User: A glycine, the one residue with no side chain, sits in a loop between charged patches on my target, the UPF0235 protein E6G27_06585 from Actinomycetota.

The target sequence is: MVEDLFEIQPPATGSDGEEAIVLRVHVQPGAGRTAVSGRYGDALKVRVAAPPEGGRANAASRAFLAELMGVKQAQVELTSGESSRSKRFRITGVEPDDARRILDGAVAEATGGGRPGGPPGRPRGAH

The starting 64-residue minibinder is: QNPSEEEDAFMFRKFLEFIRREMAARGLEFLPELEAIARQVFEEYWPKGLSFFKMFRIFMERIQ

Structure prediction before any mutation:
Amino acid sequence: MVEDLFEIQPPATGSDGEEAIVLRVHVQPGAGRTAVSGRYGDALKVRVAAPPEGGRANAASRAFLAELMGVKQAQVELTSGESSRSKRFRITGVEPDDARRILDGAVAEATGGGRPGGPPGRPRGAH
Amino acid sequence: QNPSEEEDAFMFRKFLEFIRREMAARGLEFLPELEAIARQVFEEYWPKGLSFFKMFRIFMERIQ
């Protein structure tokens, strides 16, 4: 059974008390724009043009996830893995069902699953 | 210039792209006159931290 790429956190003293998710991310090095490259176990695999263990990769991943999830960067917080390829980001202000739709679509686009029958909503890299 | 304003302008353009995709998935056309409504929704709710999906649902309510 395939697990979600994130855990659901109950409402807390976040930006407005909304639910949060904790997204598991595996960062890999690669040329080009920051992009989803698939799944790595229960983590979203993200390619960045920076050393995965460094602060530049952390910043690029954070900005990319904010764009992917349609939230402000301030709503995306690195909570573990600052010096590791395996990172966790807390994302507030997004409902779990919405997050699941976004992530499933991004993984399908990246792994050559083709279109799942929905619109061609594949994110182009940030410009 | 305020970097937050530049980020908001970028994200508004991304919000319009998001709306176009979600409307197209529903067989709907994003007409140019709807951009003003999208901007009103974005300006009202983006500072409050609402996601694109939540703002899209509000936008759809306002255009119906």

How are its mutants judged?

Expert: Each is compared with the parent, meaning the best design so far. Structures and outcomes alike come from computed models of the interface, and nothing is measured.

User: Binder F10 rests on target E67, and binder R57 forms a salt bridge with target D98. Do F10Y and R57E together make a better or a worse binder?

Expert: A far worse binder, by prediction, with no reliable placement on the target. Putting a negative charge opposite D98 is a plausible cause, though this mutant cannot separate the two replacements.

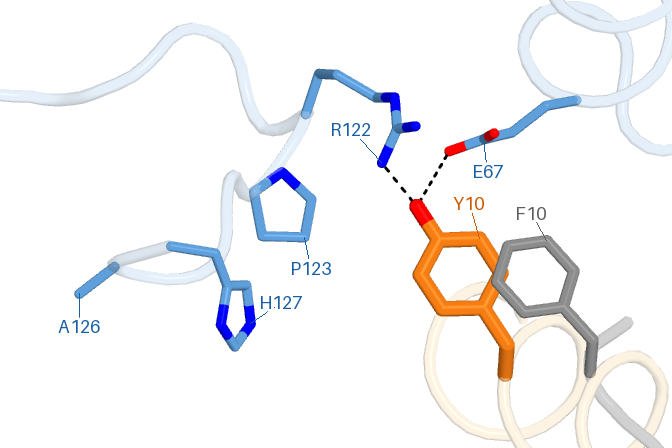
F10Y near target E67, with the old side chain gray, the new one orange and target residues blue. In every panel, a dashed line is a polar contact in that particular model; the text follows the consensus of the predictions, so the two can differ.

User: A25, in the binder's first helix, has no lasting target contact. Is binding preserved, improved or reduced following A25M?

Expert: Preserved, in the model. Methionine finds no steady partner either, which probably explains why its extra length matters so little.

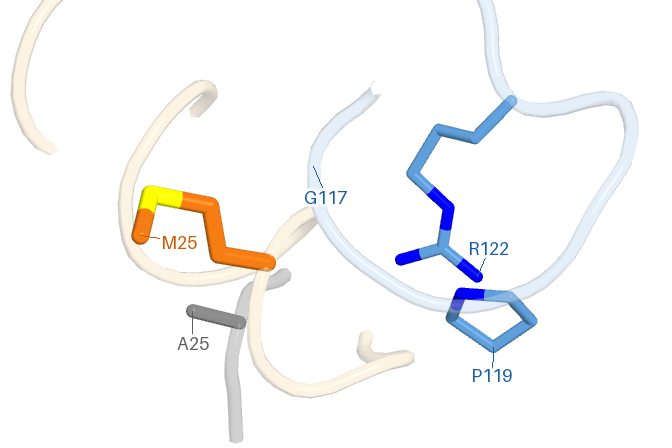
A25M with target G117, P119 and R122.

User: Binder loop residue S51 grazes target M69, G70, V71 and G93. Any binding benefit from S51L?

Expert: None. It is a large predicted liability, and the binder no longer docks convincingly. Serine's light contacts may conceal a tight space between the target's loops, too small for leucine.

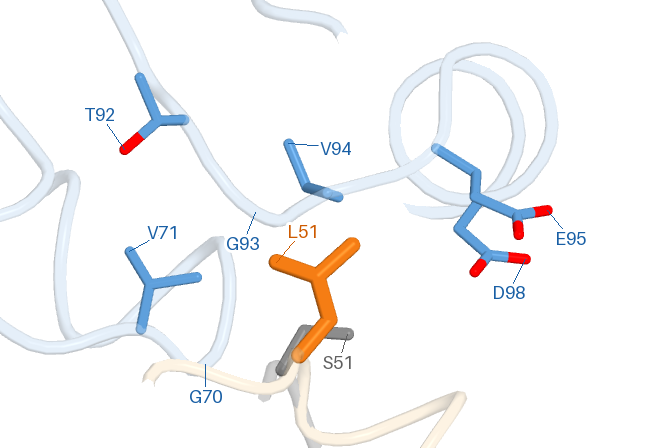
S51L laid onto the parent's pose, among target G70, V71, G93 and V94.

User: Back at binder A25, which lacks a steady partner: gain, loss or no change from A25Y?

Expert: Essentially no predicted change. Tyrosine just reaches target R101, apparently too lightly to matter.

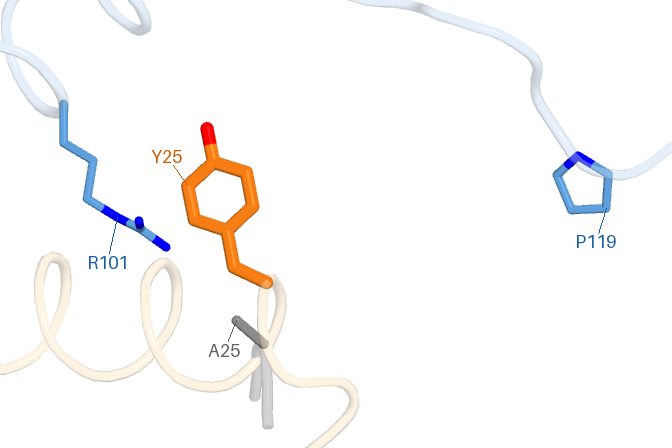
A25Y with target R101 and P119.

User: In the binder's third helix, F52 lies against target G70 with a hydrogen bond between their backbones, while F53 rests on target D98, R101 and I102. True or false: F52N with F53Y changes binding very little.

Expert: False; predicted binding deteriorates. Yet those contacts survive, Y53 adds a hydrogen bond to R101, and binder M11 and S51 settle against target G70 and V94, respectively. The contacts do not explain the loss, and neither replacement can be singled out.

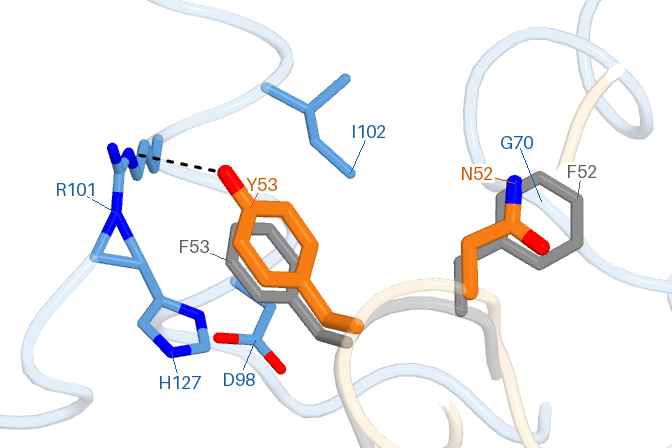
F52N and F53Y with target G70, D98, R101 and I102.

User: Binder A25 has no steady contact, and S51 skims the target around G70 and G93. Does A25M with S51R give a better or a worse binder?

Expert: A far worse one in the prediction, which finds no dependable bound arrangement. Since A25M alone is neutral, S51R is the likely cause, perhaps again through crowding.

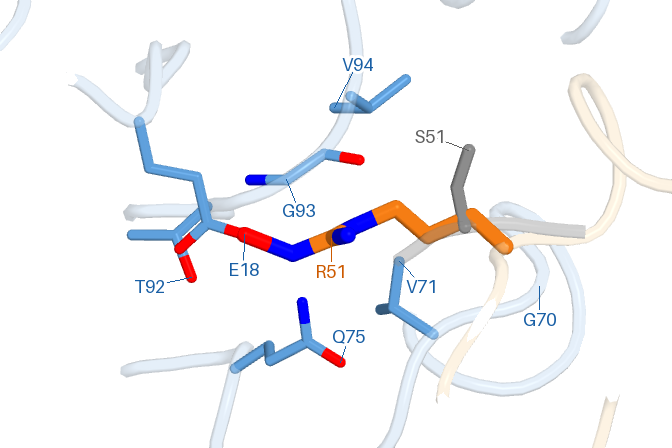
S51R with target G70, V71, Q75 and G93.

User: Is binding preserved, improved or reduced when that same lightly touching serine takes the replacement S51N?

Expert: Sharply reduced, as modelled, and the binder's position is again uncertain. Asparagine is polar like serine but larger, suggesting that polarity cannot make up for extra bulk here.

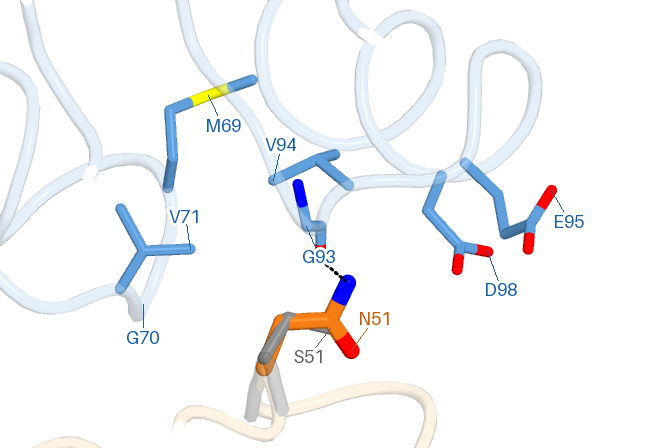
S51N with target M69, G70, V71 and G93.

User: Binder E22 forms a salt bridge with target R101, and binder K54 leans on target E95. Any benefit from E22L with K54R?

Expert: None. The pair is a severe predicted liability, leaving no trustworthy complex. Leucine cannot keep the salt bridge, and arginine may fit differently beside E95, but either could be responsible.

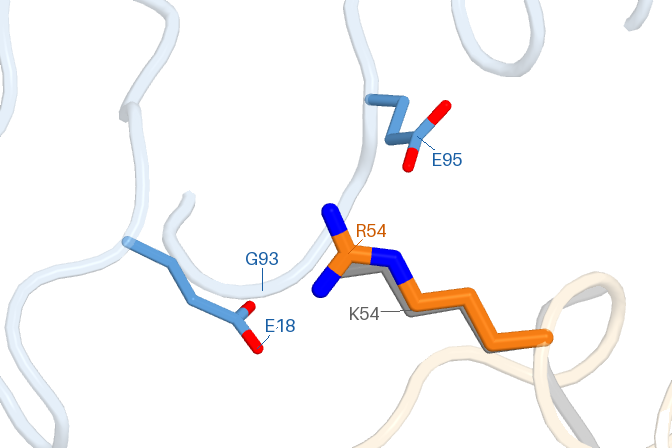
K54R laid onto the parent's pose, near target E18, G93 and E95.

User: L31 sits in the loop after the binder's first helix, without steady target contact. Gain, loss or no change from L31T?

Expert: A predicted gain, so this mutant replaces the starting design as the parent. Threonine has no steady target contact either, so the contacts offer no explanation. An indirect effect on the loop and the helices it joins is possible.

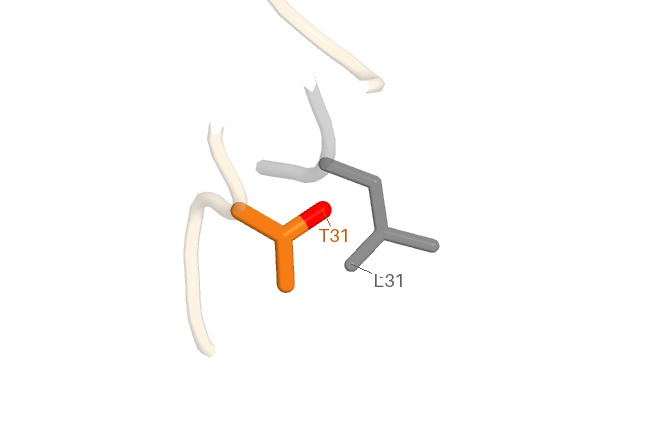
L31T, with no target residue close enough to draw.

User: True or false: in this parent, where binder S51 still brushes target M69, G70, V71 and G93, S51E changes binding very little.

Expert: False; modelled binding deteriorates greatly. Glutamate presses against target V94 and D98 and hydrogen-bonds to the backbone of target E95. However, it brings its negative charge close to D98, and binder G49 loses its backbone hydrogen bond to target Q75. Repulsion may compound the size problem suggested by the other replacements here.

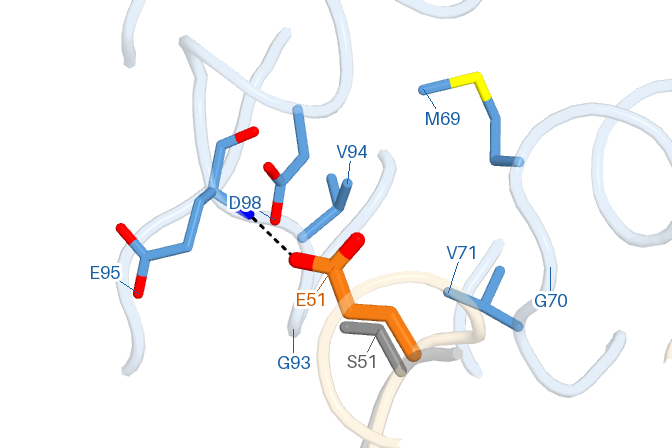
S51E with target V94, E95 and D98.

User: P32, in the binder's second helix, makes no lasting target contact. Does P32E make a better or a worse binder?

Expert: Neither; predicted binding stays comparable, and the parent stands. Glutamate also stays out of the interface, probably leaving its charge with little to act on.

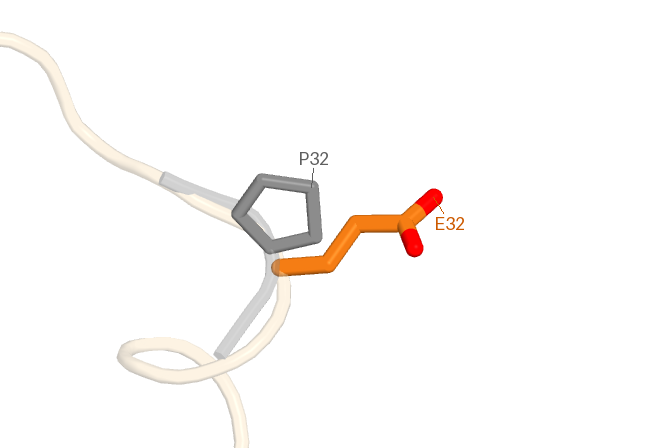
P32E, with no target residue near enough to show.

User: Binder F10 lies against target E67. Is binding preserved, improved or reduced following F10A?

Expert: Greatly reduced, in the prediction. Alanine loses that contact, and neighbouring binder M11 also comes off E67. A large ring probably covers the carbon portion of the glutamate and helps seat the first helix, which a methyl group cannot do.

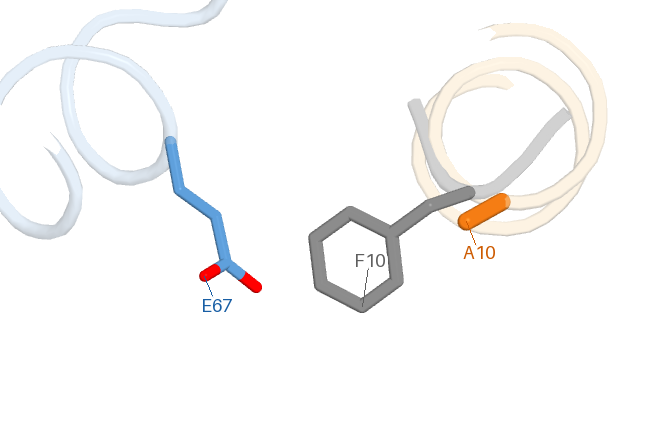
F10A beside target E67.

User: Binder K14 touches target E67 and forms a salt bridge with it, close to the like charge of target R33. Binder F53 covers target D98, R101 and I102. Any benefit from K14R with F53T?

Expert: None. It is a predicted liability. R14 keeps both interactions with E67, whereas T53 retains only D98. Lost coverage of R101 and I102 seems the likelier cause, although neither replacement is tested alone.

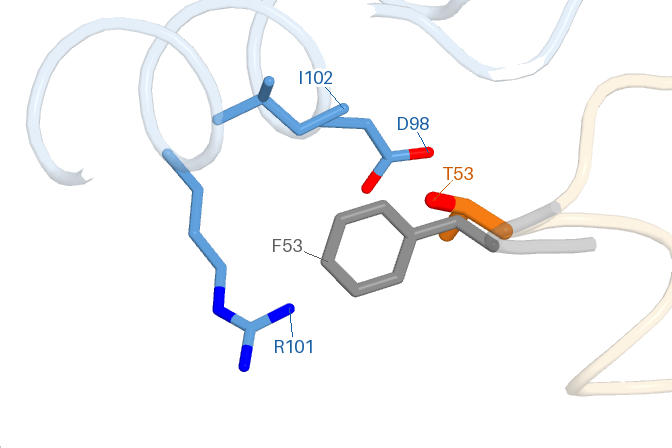
F53T with target D98, R101 and I102.

User: Binder F52 rests on target G70 and shares a backbone hydrogen bond with it. Gain, loss or no change from F52H?

Expert: A computed gain, and F52H joins L31T in the parent. Histidine keeps both interactions with G70. Elsewhere, binder E7 gains a hydrogen bond to the backbone of target Q73, and binder M11 meets G70. A smaller, more polar ring may suit the exposed backbone at this glycine and let the first helix settle closer.

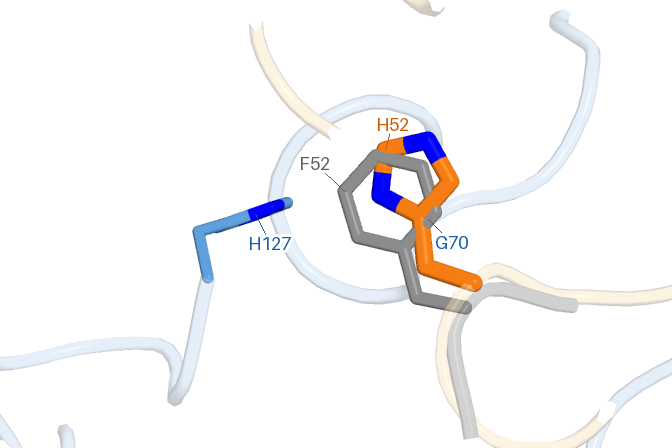
F52H with target G70 and H127.

User: Binder F10 sits on target E67, while binder A25 still has no steady partner. True or false: F10Y with A25W changes binding very little.

Expert: True, as predicted, so neither is carried forward. Y10 stays against E67 and adds a hydrogen bond to it, while W25 lies on target G117, G118 and P119. That stretch is rich in glycine and proline and may be too mobile to offer much grip. The apparent tolerance of tyrosine also points toward R57E as the trouble in the first mutant, though the parent and accompanying replacement differ.

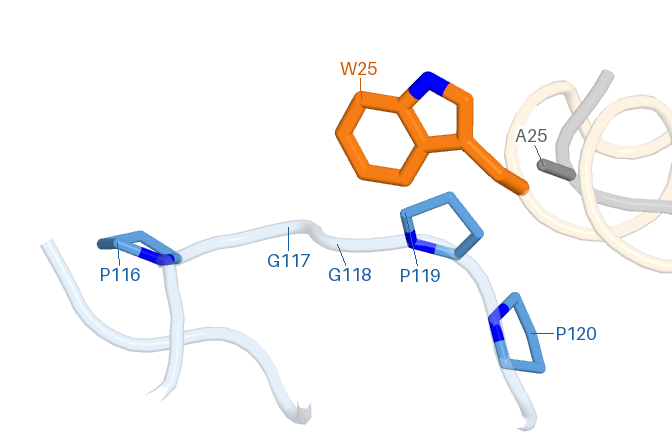
A25W with target G117, G118 and P119.

User: Binder loop residue L50 lightly touches target G70 and G93, and binder F53 rests on target D98, R101 and I102. Do L50N and F53W make a better or a worse binder?

Expert: A better binder, by prediction, and both are kept. N50 makes the same faint contacts, and W53 covers the same three residues, while binder R57 now lies near the like charge of target R101. Tryptophan may cover the patch more fully, or asparagine may suit the loop better. The contacts do not settle which matters.

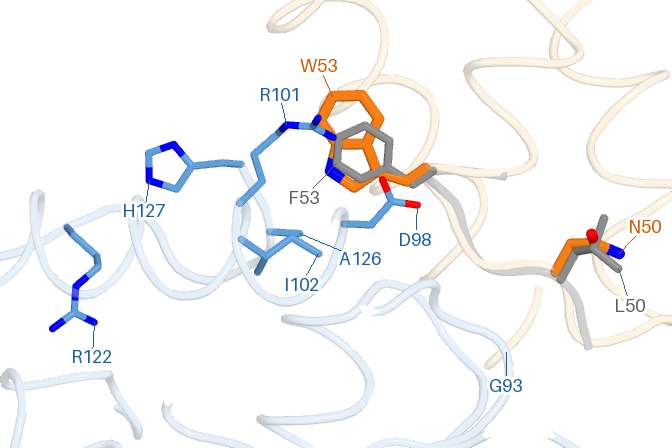
L50N and F53W with target G93, D98, R101 and I102.

User: Which design comes out best overall?

Expert: That last mutant, carrying L31T, L50N, F52H and F53W. Its predicted binding is far better than the starting design's, and its interface is modelled with confidence.

Its sequence is: QNPSEEEDAFMFRKFLEFIRREMAARGLEFTPELEAIARQVFEEYWPKGNSHWKMFRIFMERIQ

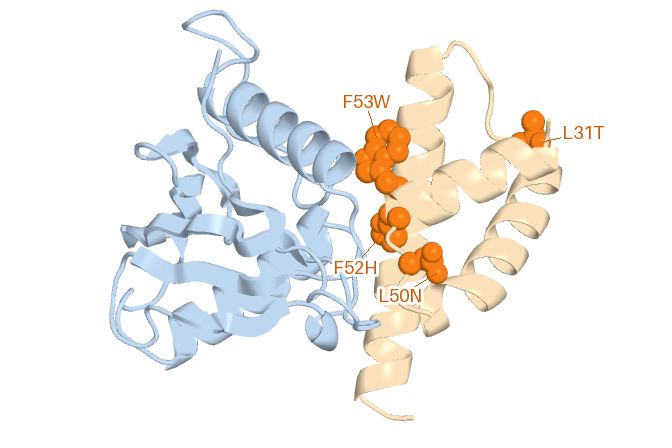
The whole final complex, with the target pale blue, the binder pale orange and the side chains that differ from the start as orange spheres.

User: What does this target want from a binder?

Expert: The predictions favor a close fit around target G70. Binder H52 lies on it and bonds to its backbone, binder W46 covers target G70, V71 and K72, and the backbone of binder G49 bonds to target Q75. Binder position 51 is best left small: in the final design, serine touches target V94 and shares a backbone hydrogen bond with target G93, and every mutant with a larger residue there fares far worse.

On either side, the models favor aromatic rings backed by complementary charges. Target E67 takes phenylalanine, or apparently tyrosine, at binder position 10, along with packing from M11 and a salt bridge from K14. Target D98, R101 and I102 take a broad ring at binder position 53, tryptophan in the best design. Binder D8, K54 and R57 form salt bridges with target K72, E95 and D98, respectively. Away from the interface, threonine is favored at binder position 31, for reasons that remain unclear.

The predictions argue against enlarging binder S51 or removing the ring at position 10. Less certainly, since these come only in pairs, they argue against shrinking position 53, making position 57 acidic, or combining E22L with K54R or F52N with F53Y. The replacements at binder positions 25 and 32 offer little, and extra contacts alone do not guarantee better predicted binding.